Interviewer: The target is an HTH hxlR-type domain-containing protein from Gammaproteobacteria.

Target sequence: MINVFEYRSDCPLAKTLEAIGDRWSLIIIRDLALGAKTYSELENNPEKITTNILANRLKKLTTFSIVEKTLYQERPKRYTYGLTHKGKCLIPVLLELVKWGEEHIDNECLYPAEENQSAQG

Starting minibinder: GKPFKYYSERERKYFKQTLRFIRRFLSAYKSGSLEEKSESELEFMRLIHRRAMKRFAKAGVDEEAEKLFEEFERVLEDLFRRNEEKENQ

Predicted starting complex, target first:
């Protein structure tokens, strides 16, 4: 048997989702859009990514040539992860997702949570 | 209860990473070694900076951090201007 990656369809959106269509890949790309980061820096994000998930997603993003691993320090050898050119082409997509979230999630009138809004505690 | 200055060790570390990025960015800008940034990259940095300012203001950032955020904003505006000038060439 030949072990071949197989896309679910020929639709470019569907193919894109194979690379970045999980809860974590775009979060990692967000953090790398500010510049190269070490594994430890990526692990320490506000969304609380676990190390197993981070390692798996970095491997996938590297396989899709969205992320690259670069030698940062020689003694001891340490690496950083950064966006490739292909990865940087996703930054406009991130911008549109943030703008959509600001408009449709942040600005929606939700029921007030007395404990969660500007309360002194 | 009262709001805390920082939320958790993880969030405190993320705050420190943000400041470190800004310091490195500003240092590169001042020395002329900053890599060229696309308009999309600059726009993304501005959005992240504004959200960081909002988040850290709730936590009560110190005066040094406020100065860094203000300088970062000025530098981003300068870089947007430079990109606009290149488009007009």
């Amino acid at each position: 048997m030949i072990n071949v990656f197989e896309y679910r369809s020929d639709c470019p959106l569907a193919k894109t989702l194979e690379a970045i269509g999980d809860r974590w890949s775009l979060i990692i790309i967000r953090d790398l859009a500010l510049g190269a980061k070490t594994y430890s820096e990526l692990e320490n994000n506000p969304e609380k990514i676990t190390t197993n998930i981070l390692a798996n997603r970095l491997k996938k993003l590297t396989t899709f040539s969205i992320v690259e691993k670069t030698l940062y320090q020689e003694r001891p050898k340490r690496y950083t992860y950064g966006l490739t050119h292909k990865g940087k082409c996703l930054i406009p997509v991130l911008l549109e997702l943030v703008k959509w979230g600001e408009e449709h999630i942040d600005n929606e009138c939700l029921y007030p949570a007395e404990e969660n809004q500007s309360a002194q505690g | 209860g009262k709001p805390f200055k920082y939320y958790s060790e993880r969030e405190r570390k993320y705050f420190k990473q943000t400041l470190r990025f800004i310091r490195r960015f500003l240092s590169a800008y001042k020395s002329g070694s900053l890599e060229e940034k696309s308009e999309s990259e600059l726009e993304f940095m501005r959005l992240i900076h504004r959200r960081a300012m909002k988040r850290f203001a709730k936590a009560g950032v110190d005066e040094e951090a406020e100065k860094l955020f203000e300088e970062f904003e000025r530098v981003l505006e300068d870089l947007f201007r430079r990109n606009e000038e290149k488009e007009n060439q």

Designer: All structures and binding effects discussed here are predicted, not measured.

Interviewer: The first trial swaps binder Lys2 to Ile, Glu43 to Tyr and Arg55 to Ile. What happens?

Designer: It ranks far worse than the start and cannot be placed reliably on the target. Glu43, in helix 2, originally touches target Leu95 and pairs with Lys99. Losing that charge may matter, though the other swaps, away from steady contacts, could contribute.

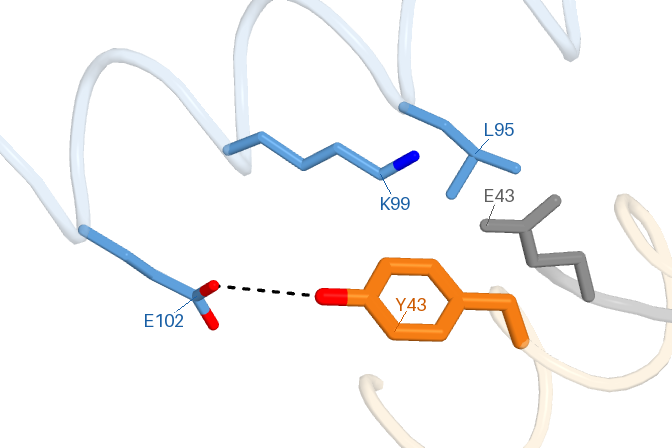
Binder Glu43 to Tyr near target Leu95, Lys99 and Glu102, with the old side chain gray, the new orange and target residues blue. The close-ups each come from a single predicted structure, whose polar contacts are dashed; only those that persist from model to model count as bonds in the text.

Interviewer: What about Arg10 to His with Met45 to Ile?

Designer: The pair scores below the start, with uncertain docking. Arg10, in helix 1, normally hydrogen-bonds to the backbone of target Glu43 and Asn44, while Met45, in helix 2, only grazes target Ala33 and Leu34. Neither swap can be blamed alone.

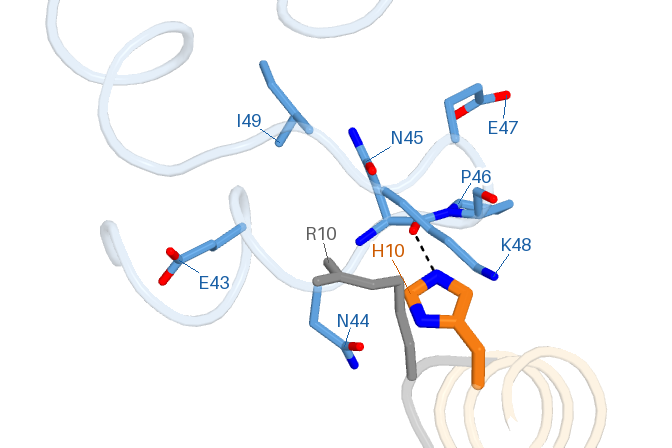
Binder Arg10 to His beside target Glu43 through Ile49.

Interviewer: And Arg10 to Tyr with Phe44 to Tyr?

Designer: That ranks lower than the start, without a dependable pose. Phe44, in helix 2, sits against target Arg30, Ala33, Ile91, Leu94 and Leu95. A hydroxyl may suit this mostly hydrophobic pocket poorly, but the arginine is gone too.

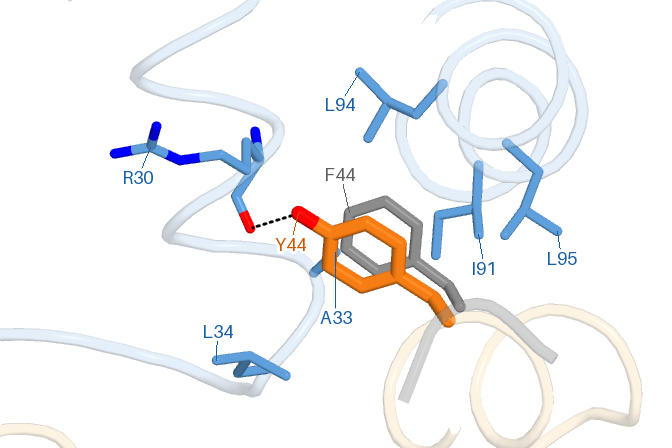
Binder Phe44 to Tyr among target Arg30, Ala33, Leu34, Ile91, Leu94 and Leu95.

Interviewer: How do binder Arg20 to Asp and Glu41 to Ile fare?

Designer: They underperform the start in silico, and the placement is unclear. Arg20, in helix 1, forms a salt bridge with the target's Glu41, which aspartate would probably repel. The binder's own Glu41, in helix 2, merely brushes target Lys88 and Ile91.

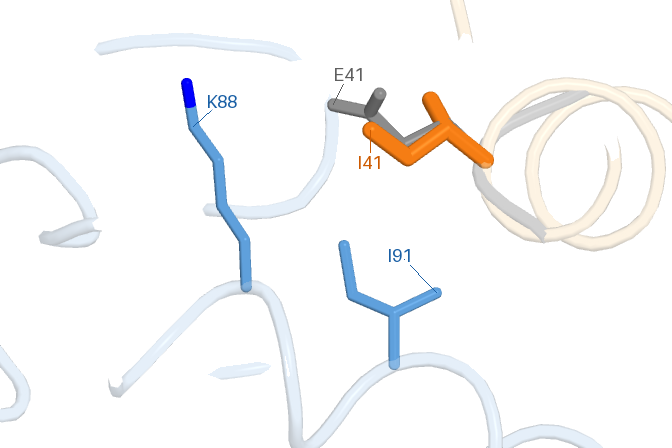
Binder Glu41 to Ile near target Lys88 and Ile91.

Interviewer: Suppose Phe44 goes to His and Arg51 to Lys?

Designer: The variant is predicted to bind far worse than the start, and no trustworthy pose emerges. Histidine is polar for the hydrophobic pocket. Lysine keeps the charge but may not reproduce the salt bridges from Arg51, in helix 2, to target Glu102 and Asp106.

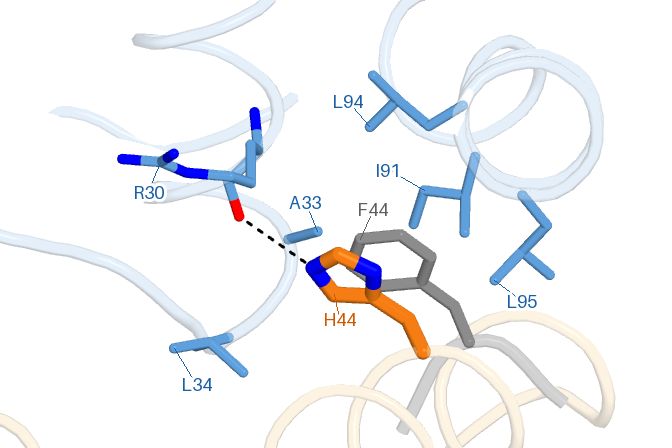
Binder Phe44 to His near target Ala33, Leu34, Ile91, Leu94 and Leu95.

Interviewer: What of Arg10 to Lys with Ile48 to Val?

Designer: It ranks worse than the start. Lys10 touches target Lys48 but lacks arginine's backbone hydrogen bonds. In helix 2, the shorter Val48 no longer reaches target Leu34. Either loss could account for the result.

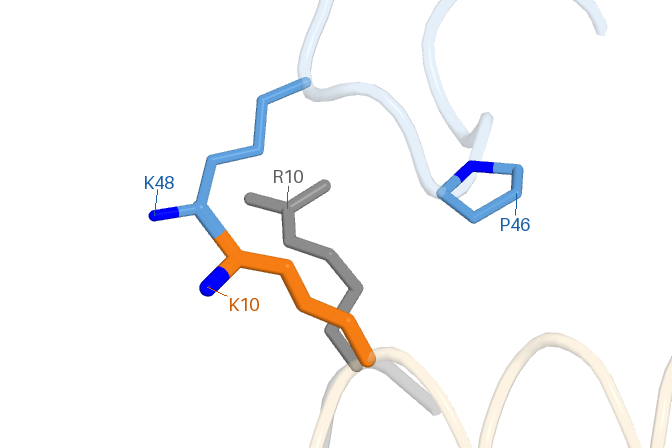
Binder Arg10 to Lys near target Pro46 and Lys48, with the old binder laid onto the new pose.

Interviewer: And binder Lys13 to Arg, Glu41 to Arg and Phe44 to Asp?

Designer: Together they score far below the start, leaving the binding geometry unresolved. Burying aspartate in the hydrophobic pocket is the likeliest cost. Arg41 also brings positive charge toward target Lys88, and the effect on helix 1, where Lys13 touches target Asn44, is unknown.

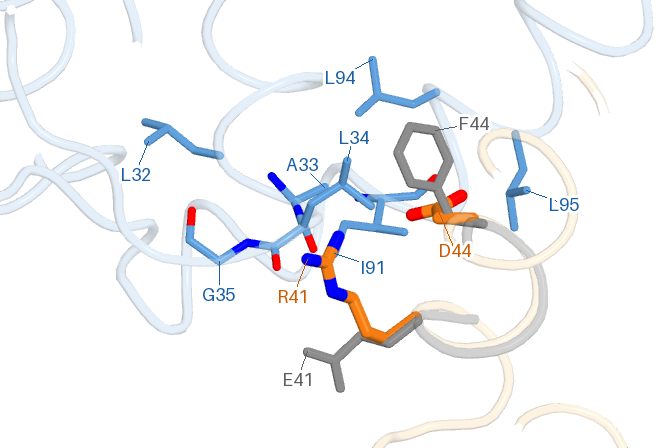
Binder Phe44 to Asp and Glu41 to Arg near target Leu34, Ile91 and Leu95, with the variant laid onto the earlier pose.

Interviewer: How about Phe21 to Ile with Met45 to Ile?

Designer: This outperforms the start in silico and becomes the running best. Ile21, in helix 1, keeps target Leu34 and adds Lys37, while Ile45 settles against Ala33 and Leu34. The binder shifts, and its Gln17 gains a hydrogen bond to the backbone of target Glu41. The branched side chains may fit more snugly, though Ile45 also appeared in a losing pair.

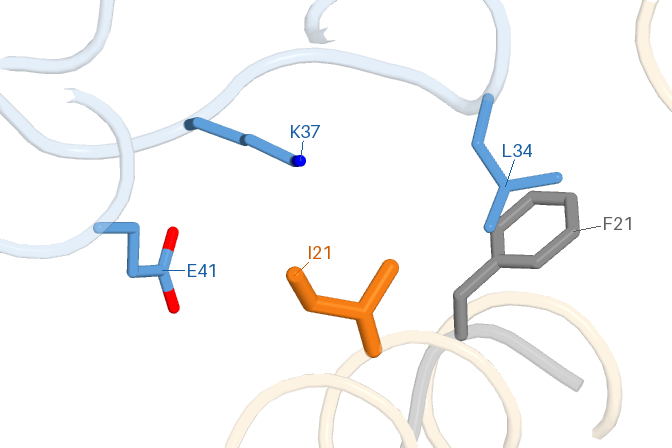
Binder Phe21 to Ile near target Leu34, Lys37 and Glu41.

Interviewer: From there, what do Tyr14 to Val, Ile48 to Tyr and Asn83 to Lys do?

Designer: They rank lower than the running best. Val14, in helix 1, retains tyrosine's contacts with target Asn44, Asn45 and Pro46. Position 48 moves from target Arg30 to Leu34, and position 83, in helix 3, stays clear. The cost may lie elsewhere, since binder Arg20 loses its salt bridge and Ile21 its packing.

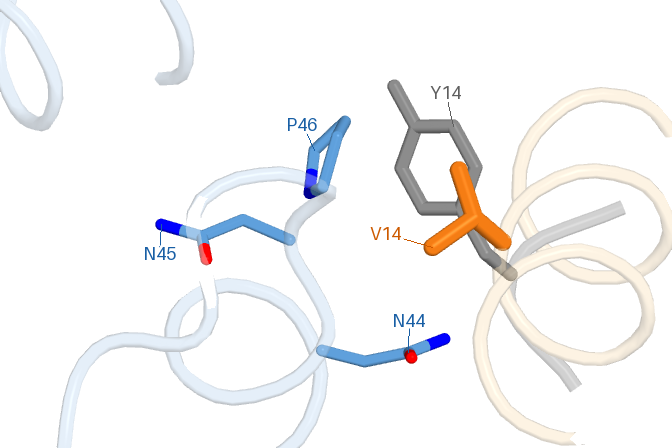
Binder Tyr14 to Val against target Asn44, Asn45 and Pro46.

Interviewer: And Arg10 to His, Tyr14 to Val and Glu71 to Asp?

Designer: This set scores above the running best and replaces it. His10 keeps a hydrogen bond to the backbone of target Asn45 and contact with Lys48, but drops the bond to Glu43. Val14 covers the same loop as before, and Asp71, in helix 3, has no steady partner. The contacts don't clearly explain the gain. Both His10 and Val14 featured in losing trials, so context seems important.

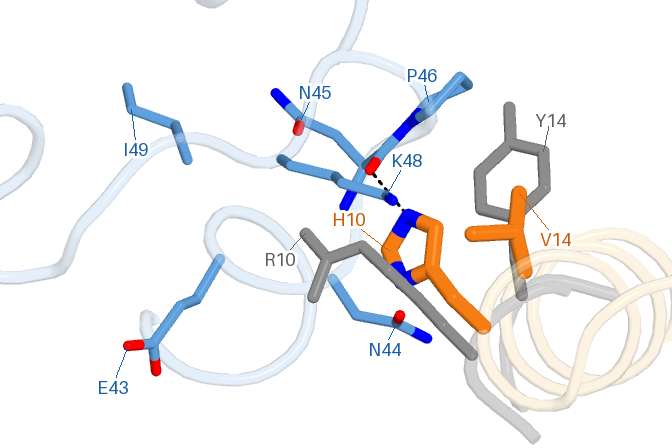
Binder Arg10 to His and Tyr14 to Val beside target Asn44, Asn45, Pro46 and Lys48.

Interviewer: What comes of Ile45 to Trp with Leu47 to Tyr?

Designer: It is predicted to bind far worse than the running best. Trp45 keeps target Leu34 but loses Ala33, and Tyr47, in helix 2, touches only Val98, as leucine does. The added bulk may unseat the binder, whose Val14 loses target Asn44 and Asn45.

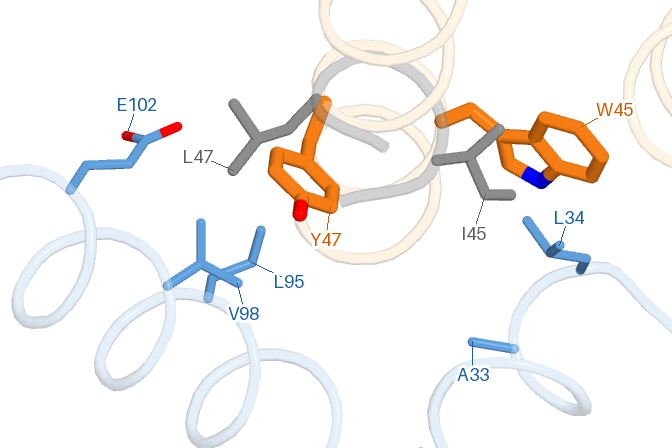
Binder Leu47 to Tyr and Ile45 to Trp near target Ala33, Leu34 and Val98.

Interviewer: How do Ile45 to Val, Ile48 to Arg and Arg51 to Glu compare?

Designer: They rank far below the running best. Val45 loses target Ala33. Arg48 pairs with target Asp31 but sits near the like-charged Arg30. Glu51 forfeits both salt bridges to target Glu102 and Asp106, plausibly a major cost beside that acidic patch.

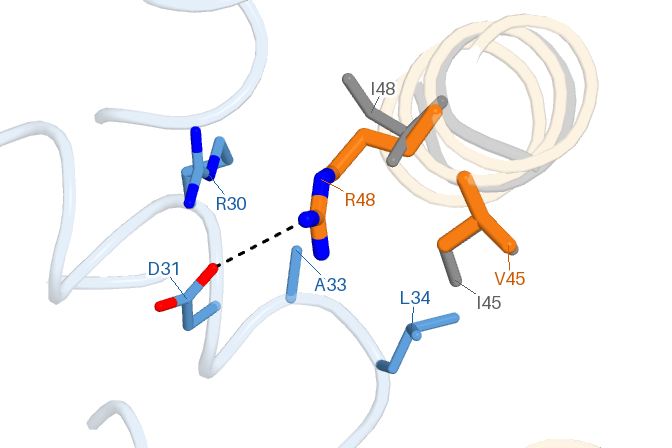
Binder Ile48 to Arg and Ile45 to Val near target Arg30, Asp31, Ala33 and Leu34.

Interviewer: What about binder Glu41 to Asp with Phe44 to Trp?

Designer: The pair scores far below the running best, with no credible docking. Tryptophan may be too large for the pocket, and aspartate may fall short of target Lys88 and Ile91, which glutamate now rests against.

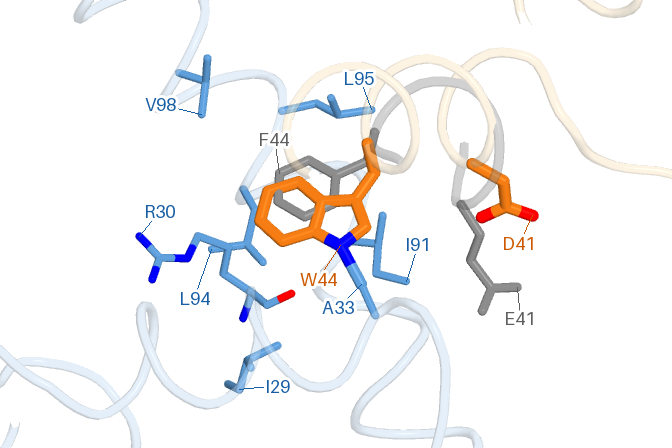
Binder Phe44 to Trp and Glu41 to Asp near target Ala33, Ile91, Leu94 and Leu95.

Interviewer: And Phe44 to Leu, Ile48 to Tyr and Lys54 to Arg?

Designer: That ranks higher and takes over as the running best. Leu44 touches target Leu34 and Leu95, less of the pocket than phenylalanine, while Tyr48 adds Leu34 to its Arg30 contact. Arg54, in helix 2, stays off the interface, and binder Arg24 gains a hydrogen bond to the backbone of target Gly35. Perhaps the smaller leucine makes room for Tyr48, which lost earlier alongside Phe44.

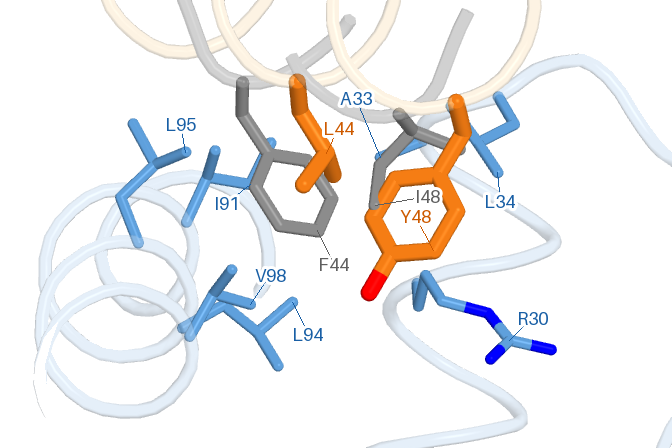
Binder Phe44 to Leu and Ile48 to Tyr near target Arg30, Leu34 and Leu95.

Interviewer: What if Leu44 goes back to Phe, with His49 to Asn?

Designer: It underperforms the running best in silico by a wide margin. Phenylalanine touches more of the pocket, yet binder Arg24 loses its bond to target Gly35. Asn49, in helix 2, also lacks histidine's packing and backbone hydrogen bond with target Leu34. Crowding between Phe44 and Tyr48 is plausible, but this pair doesn't isolate it.

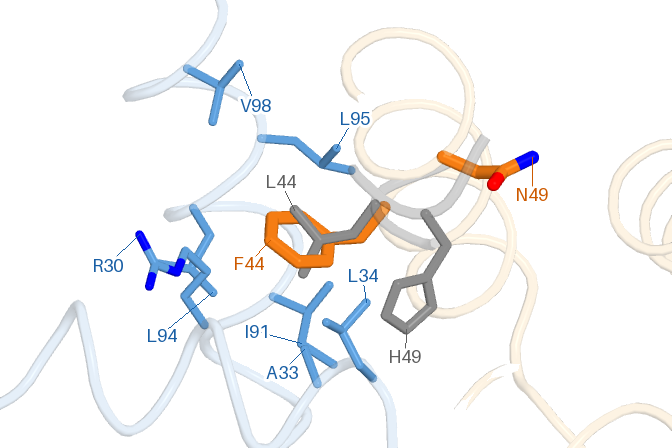
Binder Leu44 to Phe and His49 to Asn near target Arg30, Leu34, Ile91 and Leu95.

Interviewer: How do Ser40 to Ala and Met53 to His fare?

Designer: They are predicted to bind better, making a new running best. Both lie in helix 2. Ala40 rests on target Pro92 as serine does, and being nonpolar and helix-friendly may help it. Position 53 has no steady contact either way. Binder Ile45 regains target Leu34 while His49 lets go, so that histidine's bond appears dispensable.

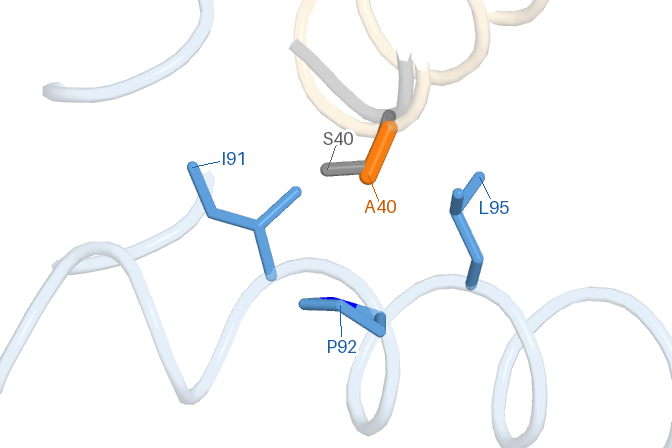
Binder Ser40 to Ala near target Ile91, Pro92 and Leu95.

Interviewer: And Gln17 to Asn, Ala57 to Ser and Val75 to Ala?

Designer: They rank about level with the running best, which stays. Asn17, in helix 1, keeps the backbone hydrogen bonds to target Glu41 and Asn44 but loses another bond to Asn44, and binder Arg20 loses its salt bridge. These losses hardly register. Positions 57 and 75, in helices 2 and 3, make no steady contact.

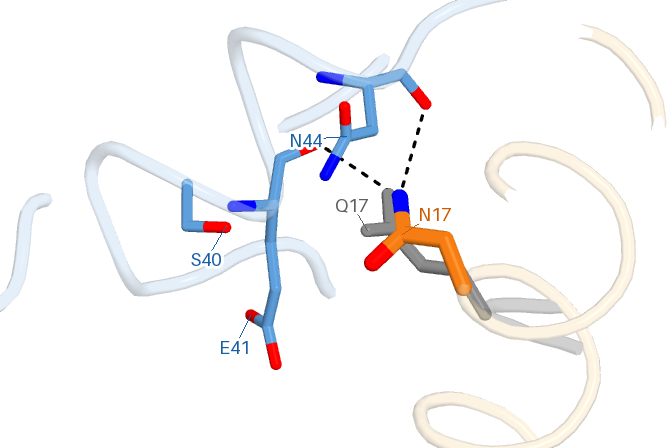
Binder Gln17 to Asn near target Ser40, Glu41 and Asn44.

Interviewer: Which design is best overall?

Designer: The one completed by Ser40 to Ala and Met53 to His. It also carries His10, Val14, Ile21, Leu44, Ile45, Tyr48, Arg54 and Asp71, and ranks far better than the start, with a confidently predicted interface.

Final sequence: GKPFKYYSEHERKVFKQTLRIIRRFLSAYKSGSLEEKSEAELELIRLYHRRAHRRFAKAGVDEEAEKLFEDFERVLEDLFRRNEEKENQ

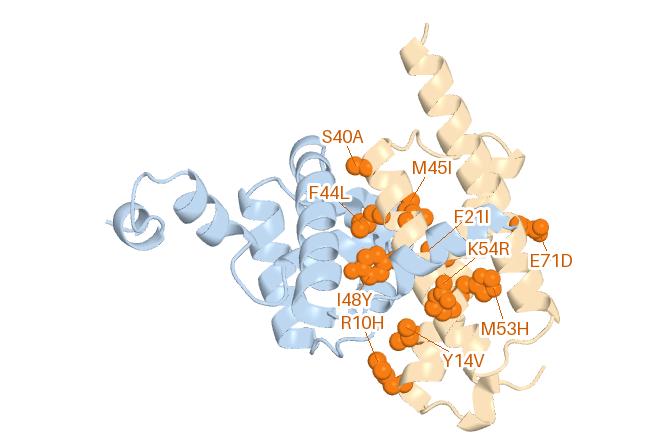
The whole final complex, with the target pale blue, the binder pale orange and side chains that differ from the start as orange spheres.

Interviewer: So what does this target want from a binder?

Designer: Although no swap appears alone, the predictions favor moderately sized hydrophobic side chains along binder helix 2. Leu44 meets target Leu34, Ile91, Leu94 and Leu95, flanked by Ala40 on Pro92, Ile45 on Leu34 and Leu47 on Val98. Binder Tyr48 covers target Arg30 and Leu34, apparently best when paired with Leu44.

Along helix 1, they favor hydrogen bonders at 10 and 17 facing the backbone around target Glu41 to Asn45, with compact Val14 on Pro46 and Ile21 on Gly35 and Ala36. Binder Arg20 and Arg24 complement target Glu41, and Arg51 complements target Glu102.

They disfavor combinations that put polar, charged or oversized residues at binder position 44, large aromatics at 45 and 47, or acids at 20 and 51.